User: The target is a DUF2087 domain-containing protein from Halobacteria: MRTKPVPEPPGNLAELERIHEAVPLVPEPEESCCERLASRTDVDPDAASDWLTFLRGLGLVREGESGFYRSHGEPDPALSEALLAGVYGAREVTEILSADPLTPEEVFERFEAVPRWERHRNPDWKALWRKRVKRLLGWLVLVDLAERREEGYVSRSGLRP

The starting minibinder is: SEEADKRLERKIEEDLAELQRIKRRFQETGEKNEELILLNRELTEELERQLKRVRERMRRARQ

Where do they meet?

Advisor: Binder helix 1 lies against the target's L25 and V26 and forms salt bridges with its E17, E21 and R70. Helix 2 covers the target's P27, Y69 and H72 and hydrogen-bonds to its loop at E65 and S66. All structures and effects on binding here are computed, with nothing measured.

User: What does L38R do? Binder L38, in helix 2, has no lasting contact with the target.

Advisor: It is predicted to be helpful, and this mutant becomes the working design. R38 has no lasting contact either, so the contacts don't explain the gain.

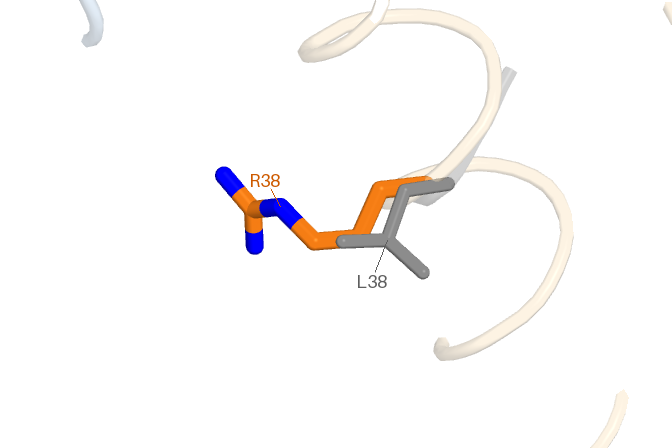
L38R, with the old side chain gray and the new one orange; target residues, blue in close-ups, are too distant to appear. Throughout, dashed lines are the polar contacts of just the one model drawn; only those that persist from model to model count as bonds in the text.

User: Binder L36 rests on target P27. What about L36F?

Advisor: That is predicted to be very harmful, so L36 stays. The ring touches target P27 and S66, while binder L43 loses a contact with target L25 and binder L47 reaches target H72. The extra bulk may shift how helix 2 sits.

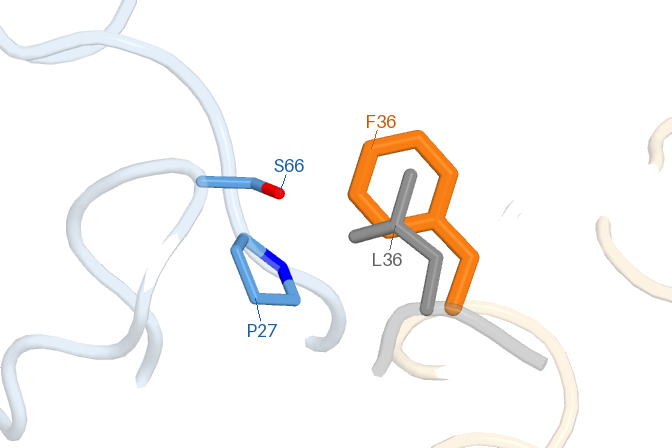
L36F beside target P27 and S66.

User: And L39V, where the binder's leucine touches target P27 and Y69?

Advisor: The mutation is predicted to be helpful and joins L38R in the working design. Valine keeps those partners and adds target V26, and binder E35 now meets target P27. A shorter hydrophobic side chain probably lets the helix settle closer.

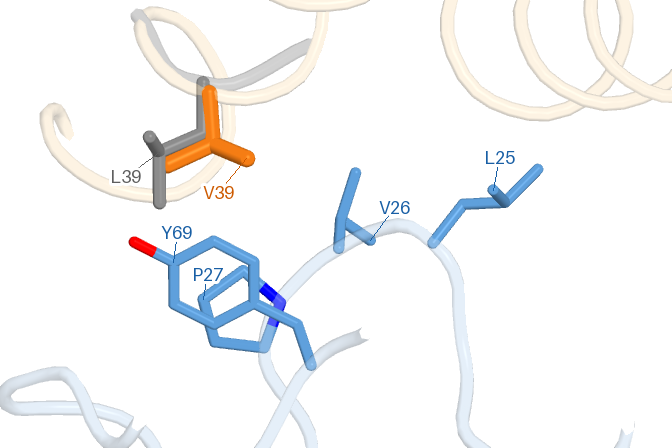
L39V among target L25, V26, P27 and Y69.

User: Binder E34, at the start of helix 2, has no regular target partner. How does E34P fare?

Advisor: It is predicted to be harmless but no gain, so it isn't kept. Proline also stays off the target, and is probably tolerated because a helix's first turn needs no backbone NH for helical hydrogen bonds.

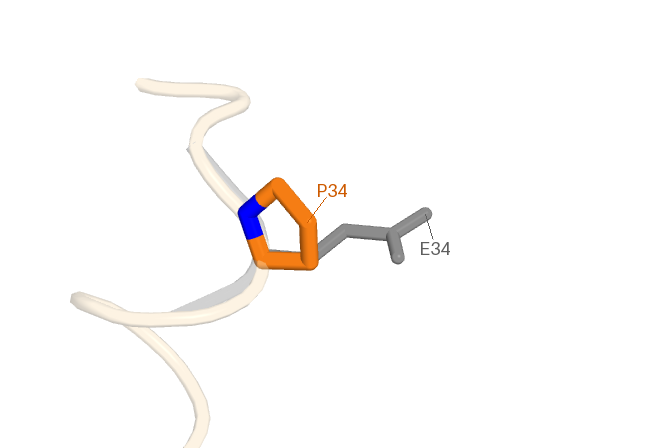
E34P, with no target residue near enough to show.

User: Binder V39 touches target V26, P27 and Y69. What happens with V39A?

Advisor: This one is predicted to be harmful, and valine remains. Alanine holds only target V26, and binder E35 loses target P27. A lone methyl group seems too small to fill the space.

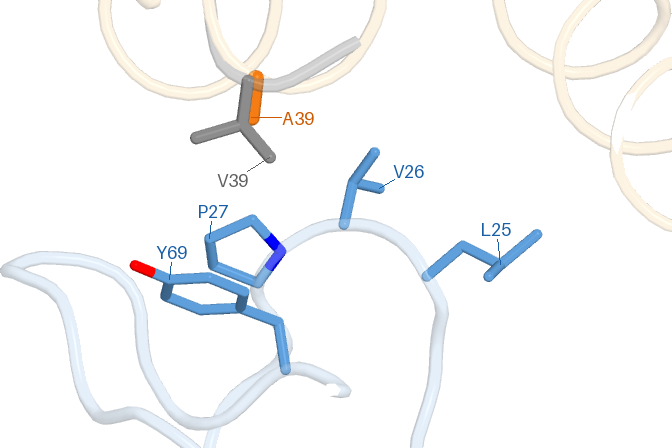
V39A with target L25, V26, P27 and Y69.

User: What about L43Y? That helix 2 leucine lies against target L25 and H72.

Advisor: The swap is predicted to be neutral, so the working design keeps L43. Tyrosine retains those contacts and hydrogen-bonds to the backbone of target S71. That bond may only repay the cost of taking the hydroxyl out of water.

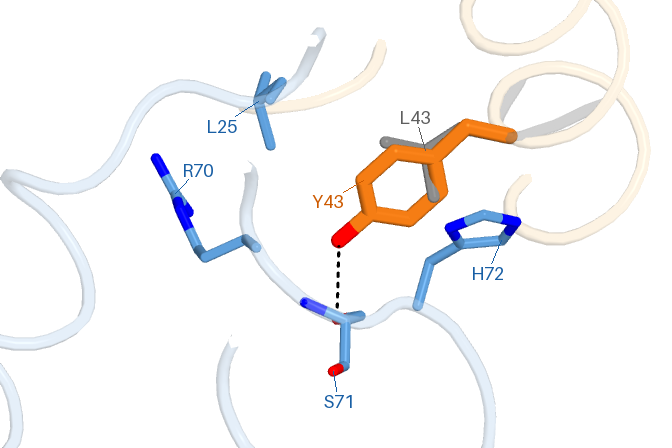
L43Y near target L25, R70, S71 and H72.

User: With V39 now in the binder and L36 still on target P27, how does L36F do?

Advisor: It is again predicted to be very harmful and is dropped. The ring meets target P27 and S66 as before, suggesting that the smaller neighbour at 39 makes no useful room for it.

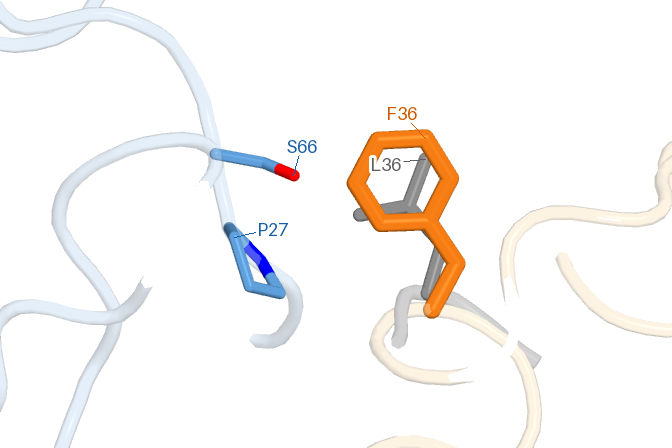
L36F in the V39 background, with target P27 and S66.

User: Binder E35 touches target P27, G64 and E65, and hydrogen-bonds to the E65 and S66 backbone and the S66 side chain. It also sits near E65's negative charge. What does E35K do?

Advisor: The reversal is predicted to be strongly harmful, so E35 stays. Lysine forms a salt bridge with target E65, but the hydrogen bonds vanish and binder V39 loses target V26 and Y69. Lysine's side chain cannot accept hydrogen bonds, which likely matters more here than pairing charges.

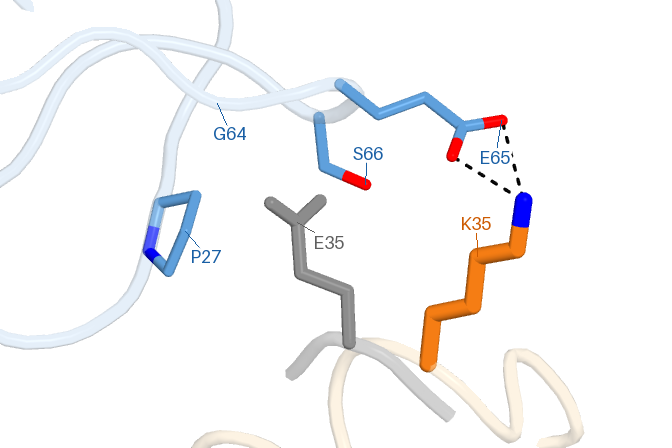
E35K facing target P27, G64, E65 and S66.

User: Back at binder L36, on target P27, what about L36V?

Advisor: Valine is predicted to be harmless, with no advantage to carry forward. It touches target V26 as well as P27. The position appears to accept a smaller aliphatic group much more readily than an aromatic ring.

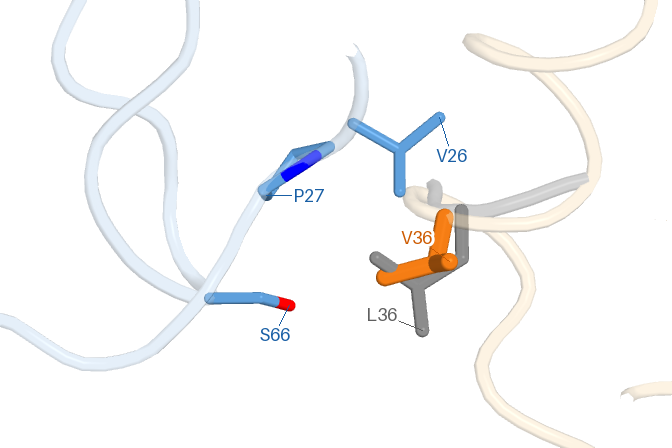
L36V alongside target V26, P27 and S66.

User: Further along helix 2, E46 contacts target G73. How about E46K?

Advisor: The predicted effect is neutral, and E46 is retained. Lysine still meets target G73 and adds a hydrogen bond to the backbone of target H72. Since either charge serves, charge probably counts for little at this edge.

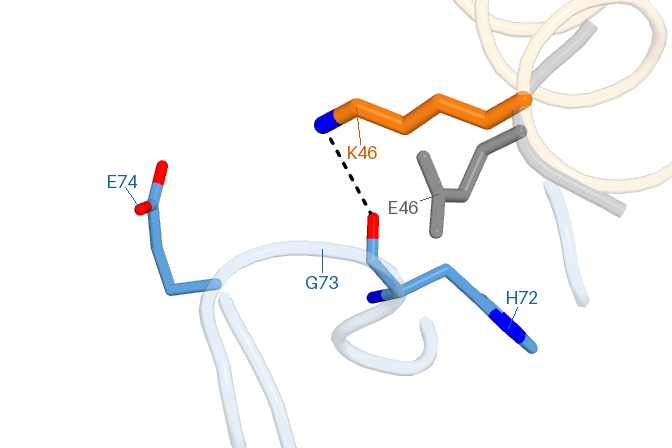
E46K next to target H72, G73 and E74.

User: What if E35L replaces the binder glutamate that hydrogen-bonds to target E65 and S66?

Advisor: That mutant is set aside, as the change is predicted to be very harmful. Leucine only grazes target S66, binder N33 loses its hydrogen bond to that serine, and binder V39 leaves target Y69. A nonpolar side chain presumably cannot secure this polar loop.

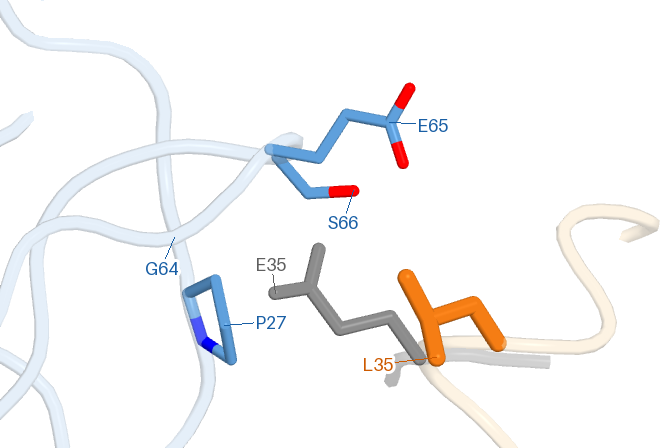
E35L with target P27, G64, E65 and S66.

User: And E35M, putting a flexible side chain where glutamate meets that loop?

Advisor: It too is predicted to be very harmful and is not adopted. Methionine finds no stable partner. Binder V39 loses target V26 and Y69, although binder L36 picks up V26. Flexibility seems no substitute for the hydrogen bonds.

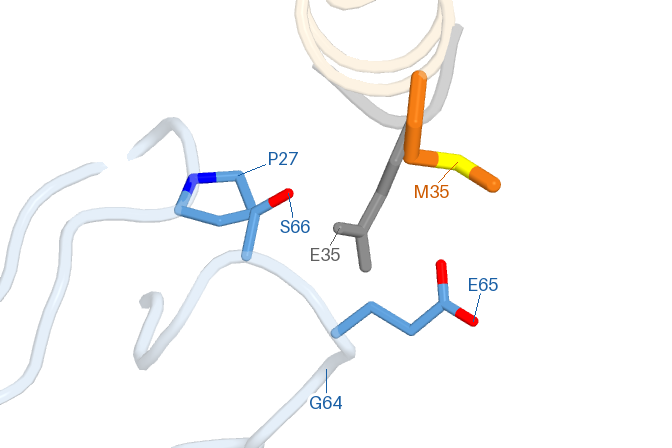
E35M and target P27, G64, E65 and S66.

User: E35Q keeps the shape of that loop-bound glutamate without its charge. What follows?

Advisor: Even this is predicted to be strongly harmful, leaving E35 in place. Glutamine keeps the hydrogen bonds to target E65 and S66 and removes the charge repulsion, though it no longer touches target P27. The contacts hardly explain so large a drop. Possibly a charged carboxylate accepts these bonds more strongly than a neutral amide.

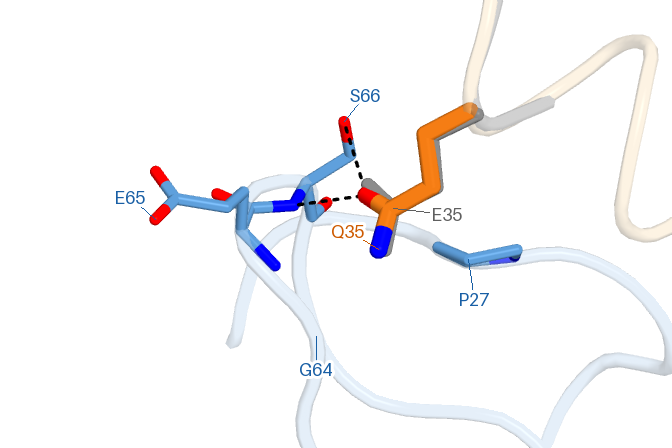
E35Q by target P27, G64, E65 and S66.

User: In binder helix 1, L19 leans on target L25. What does L19K do?

Advisor: Lysine there is predicted to be very harmful, so leucine stays. It still touches target L25 and adds a hydrogen bond to its backbone, but partly burying a charge on a hydrophobic patch probably costs more than that bond returns.

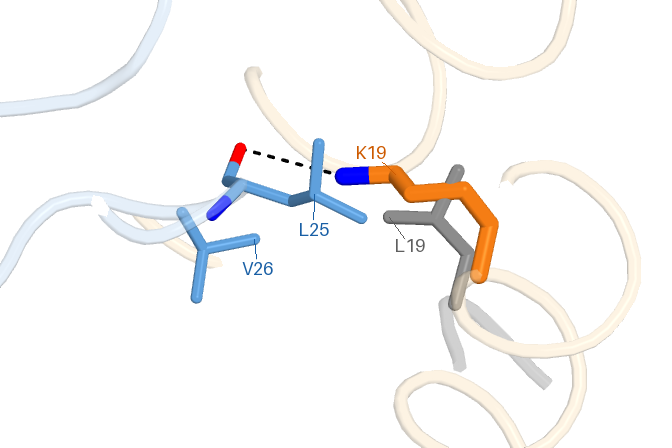
L19K beside target L25 and V26.

User: Binder T29, late in helix 1, makes no persistent target contact. And T29S?

Advisor: It is predicted to be harmless, and the working design is unchanged. Serine doesn't engage the target either, so the lost methyl group likely has little role in binding.

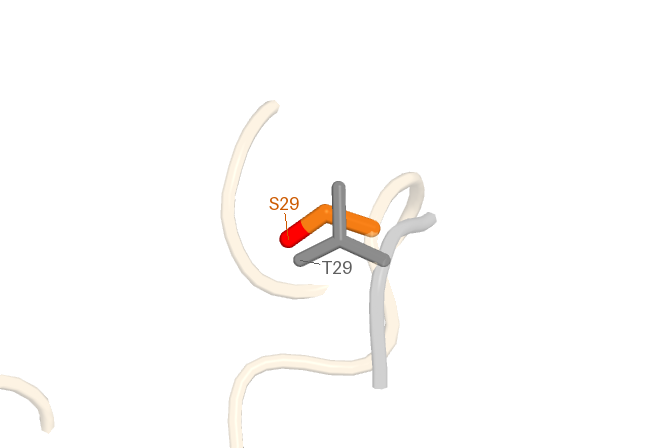
T29S, with no target residue within drawing range.

User: Binder D15 touches target L25 and forms a salt bridge with target R70. What about D15T?

Advisor: The mutation is predicted to be neutral and is not taken up. Threonine keeps the L25 contact but gives up the salt bridge, while binder I22 gains target L25. The bridge may be worth little, or the new packing may offset its loss.

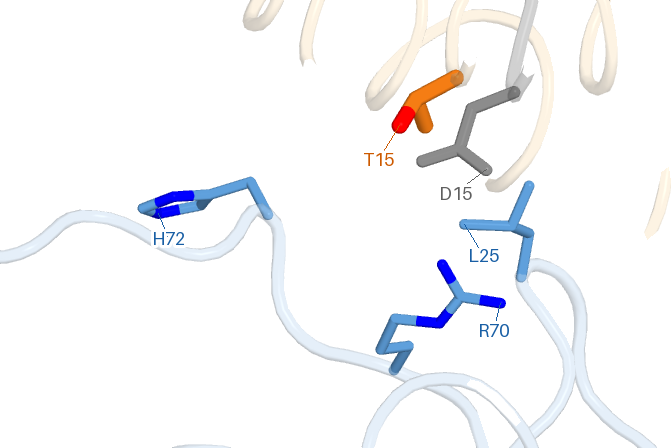
D15T near target L25, R70 and H72.

User: How does V39W fare, at the binder valine lying against target V26, P27 and Y69?

Advisor: It is predicted to be very harmful, so V39 stays. Tryptophan keeps those contacts and hydrogen-bonds to the backbone of target L25, and binder L36 gains target V26. However, binder N33 loses its bond to target S66, and binder E35 comes off target P27 and G64. The large ring probably props the start of helix 2 away from the target.

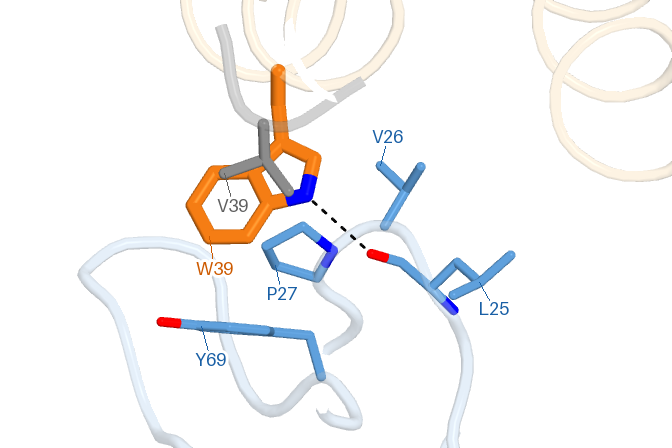
V39W among target L25, V26, P27 and Y69.

User: Which design ranks best overall?

Advisor: L38R+L39V, which is predicted to be far better than the start and has a confidently modelled interface. Its sequence is: SEEADKRLERKIEEDLAELQRIKRRFQETGEKNEELIRVNRELTEELERQLKRVRERMRRARQ

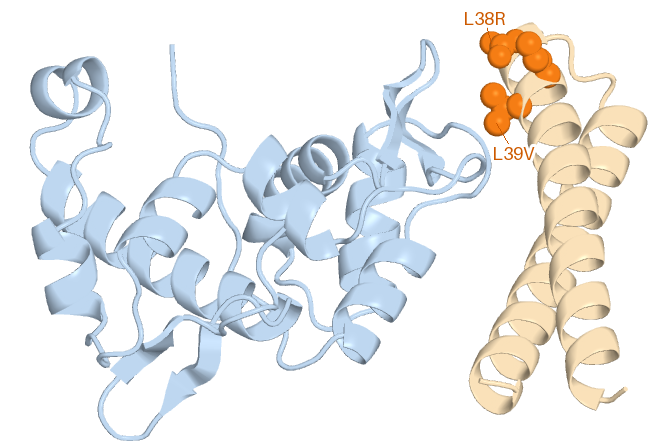
The whole final complex, with the target pale blue, the binder pale orange and the L38R+L39V side chains as orange spheres.

User: So what does this target want from a binder?

Advisor: The predictions favor glutamate at binder position 35, hydrogen-bonded to target E65 and S66 despite the nearby like charge, with binder N33 also holding S66. They favor aliphatic side chains against the target's L25, V26 and P27: leucine at 19, leucine or valine at 36, and valine at 39, which also reaches target Y69. Arginine outranks leucine at 38, for reasons the contacts don't reveal.

Binder K11, E18, I22 and Q50 also meet the target, but their preferences are untested. Positions 15, 29, 34, 43 and 46 tolerate the substitution tried at each. The predictions argue against replacing E35, even with glutamine, and against lysine at 19, phenylalanine at 36, and alanine or tryptophan at 39. At this site, a close fit appears to count for more than an added hydrogen bond or salt bridge.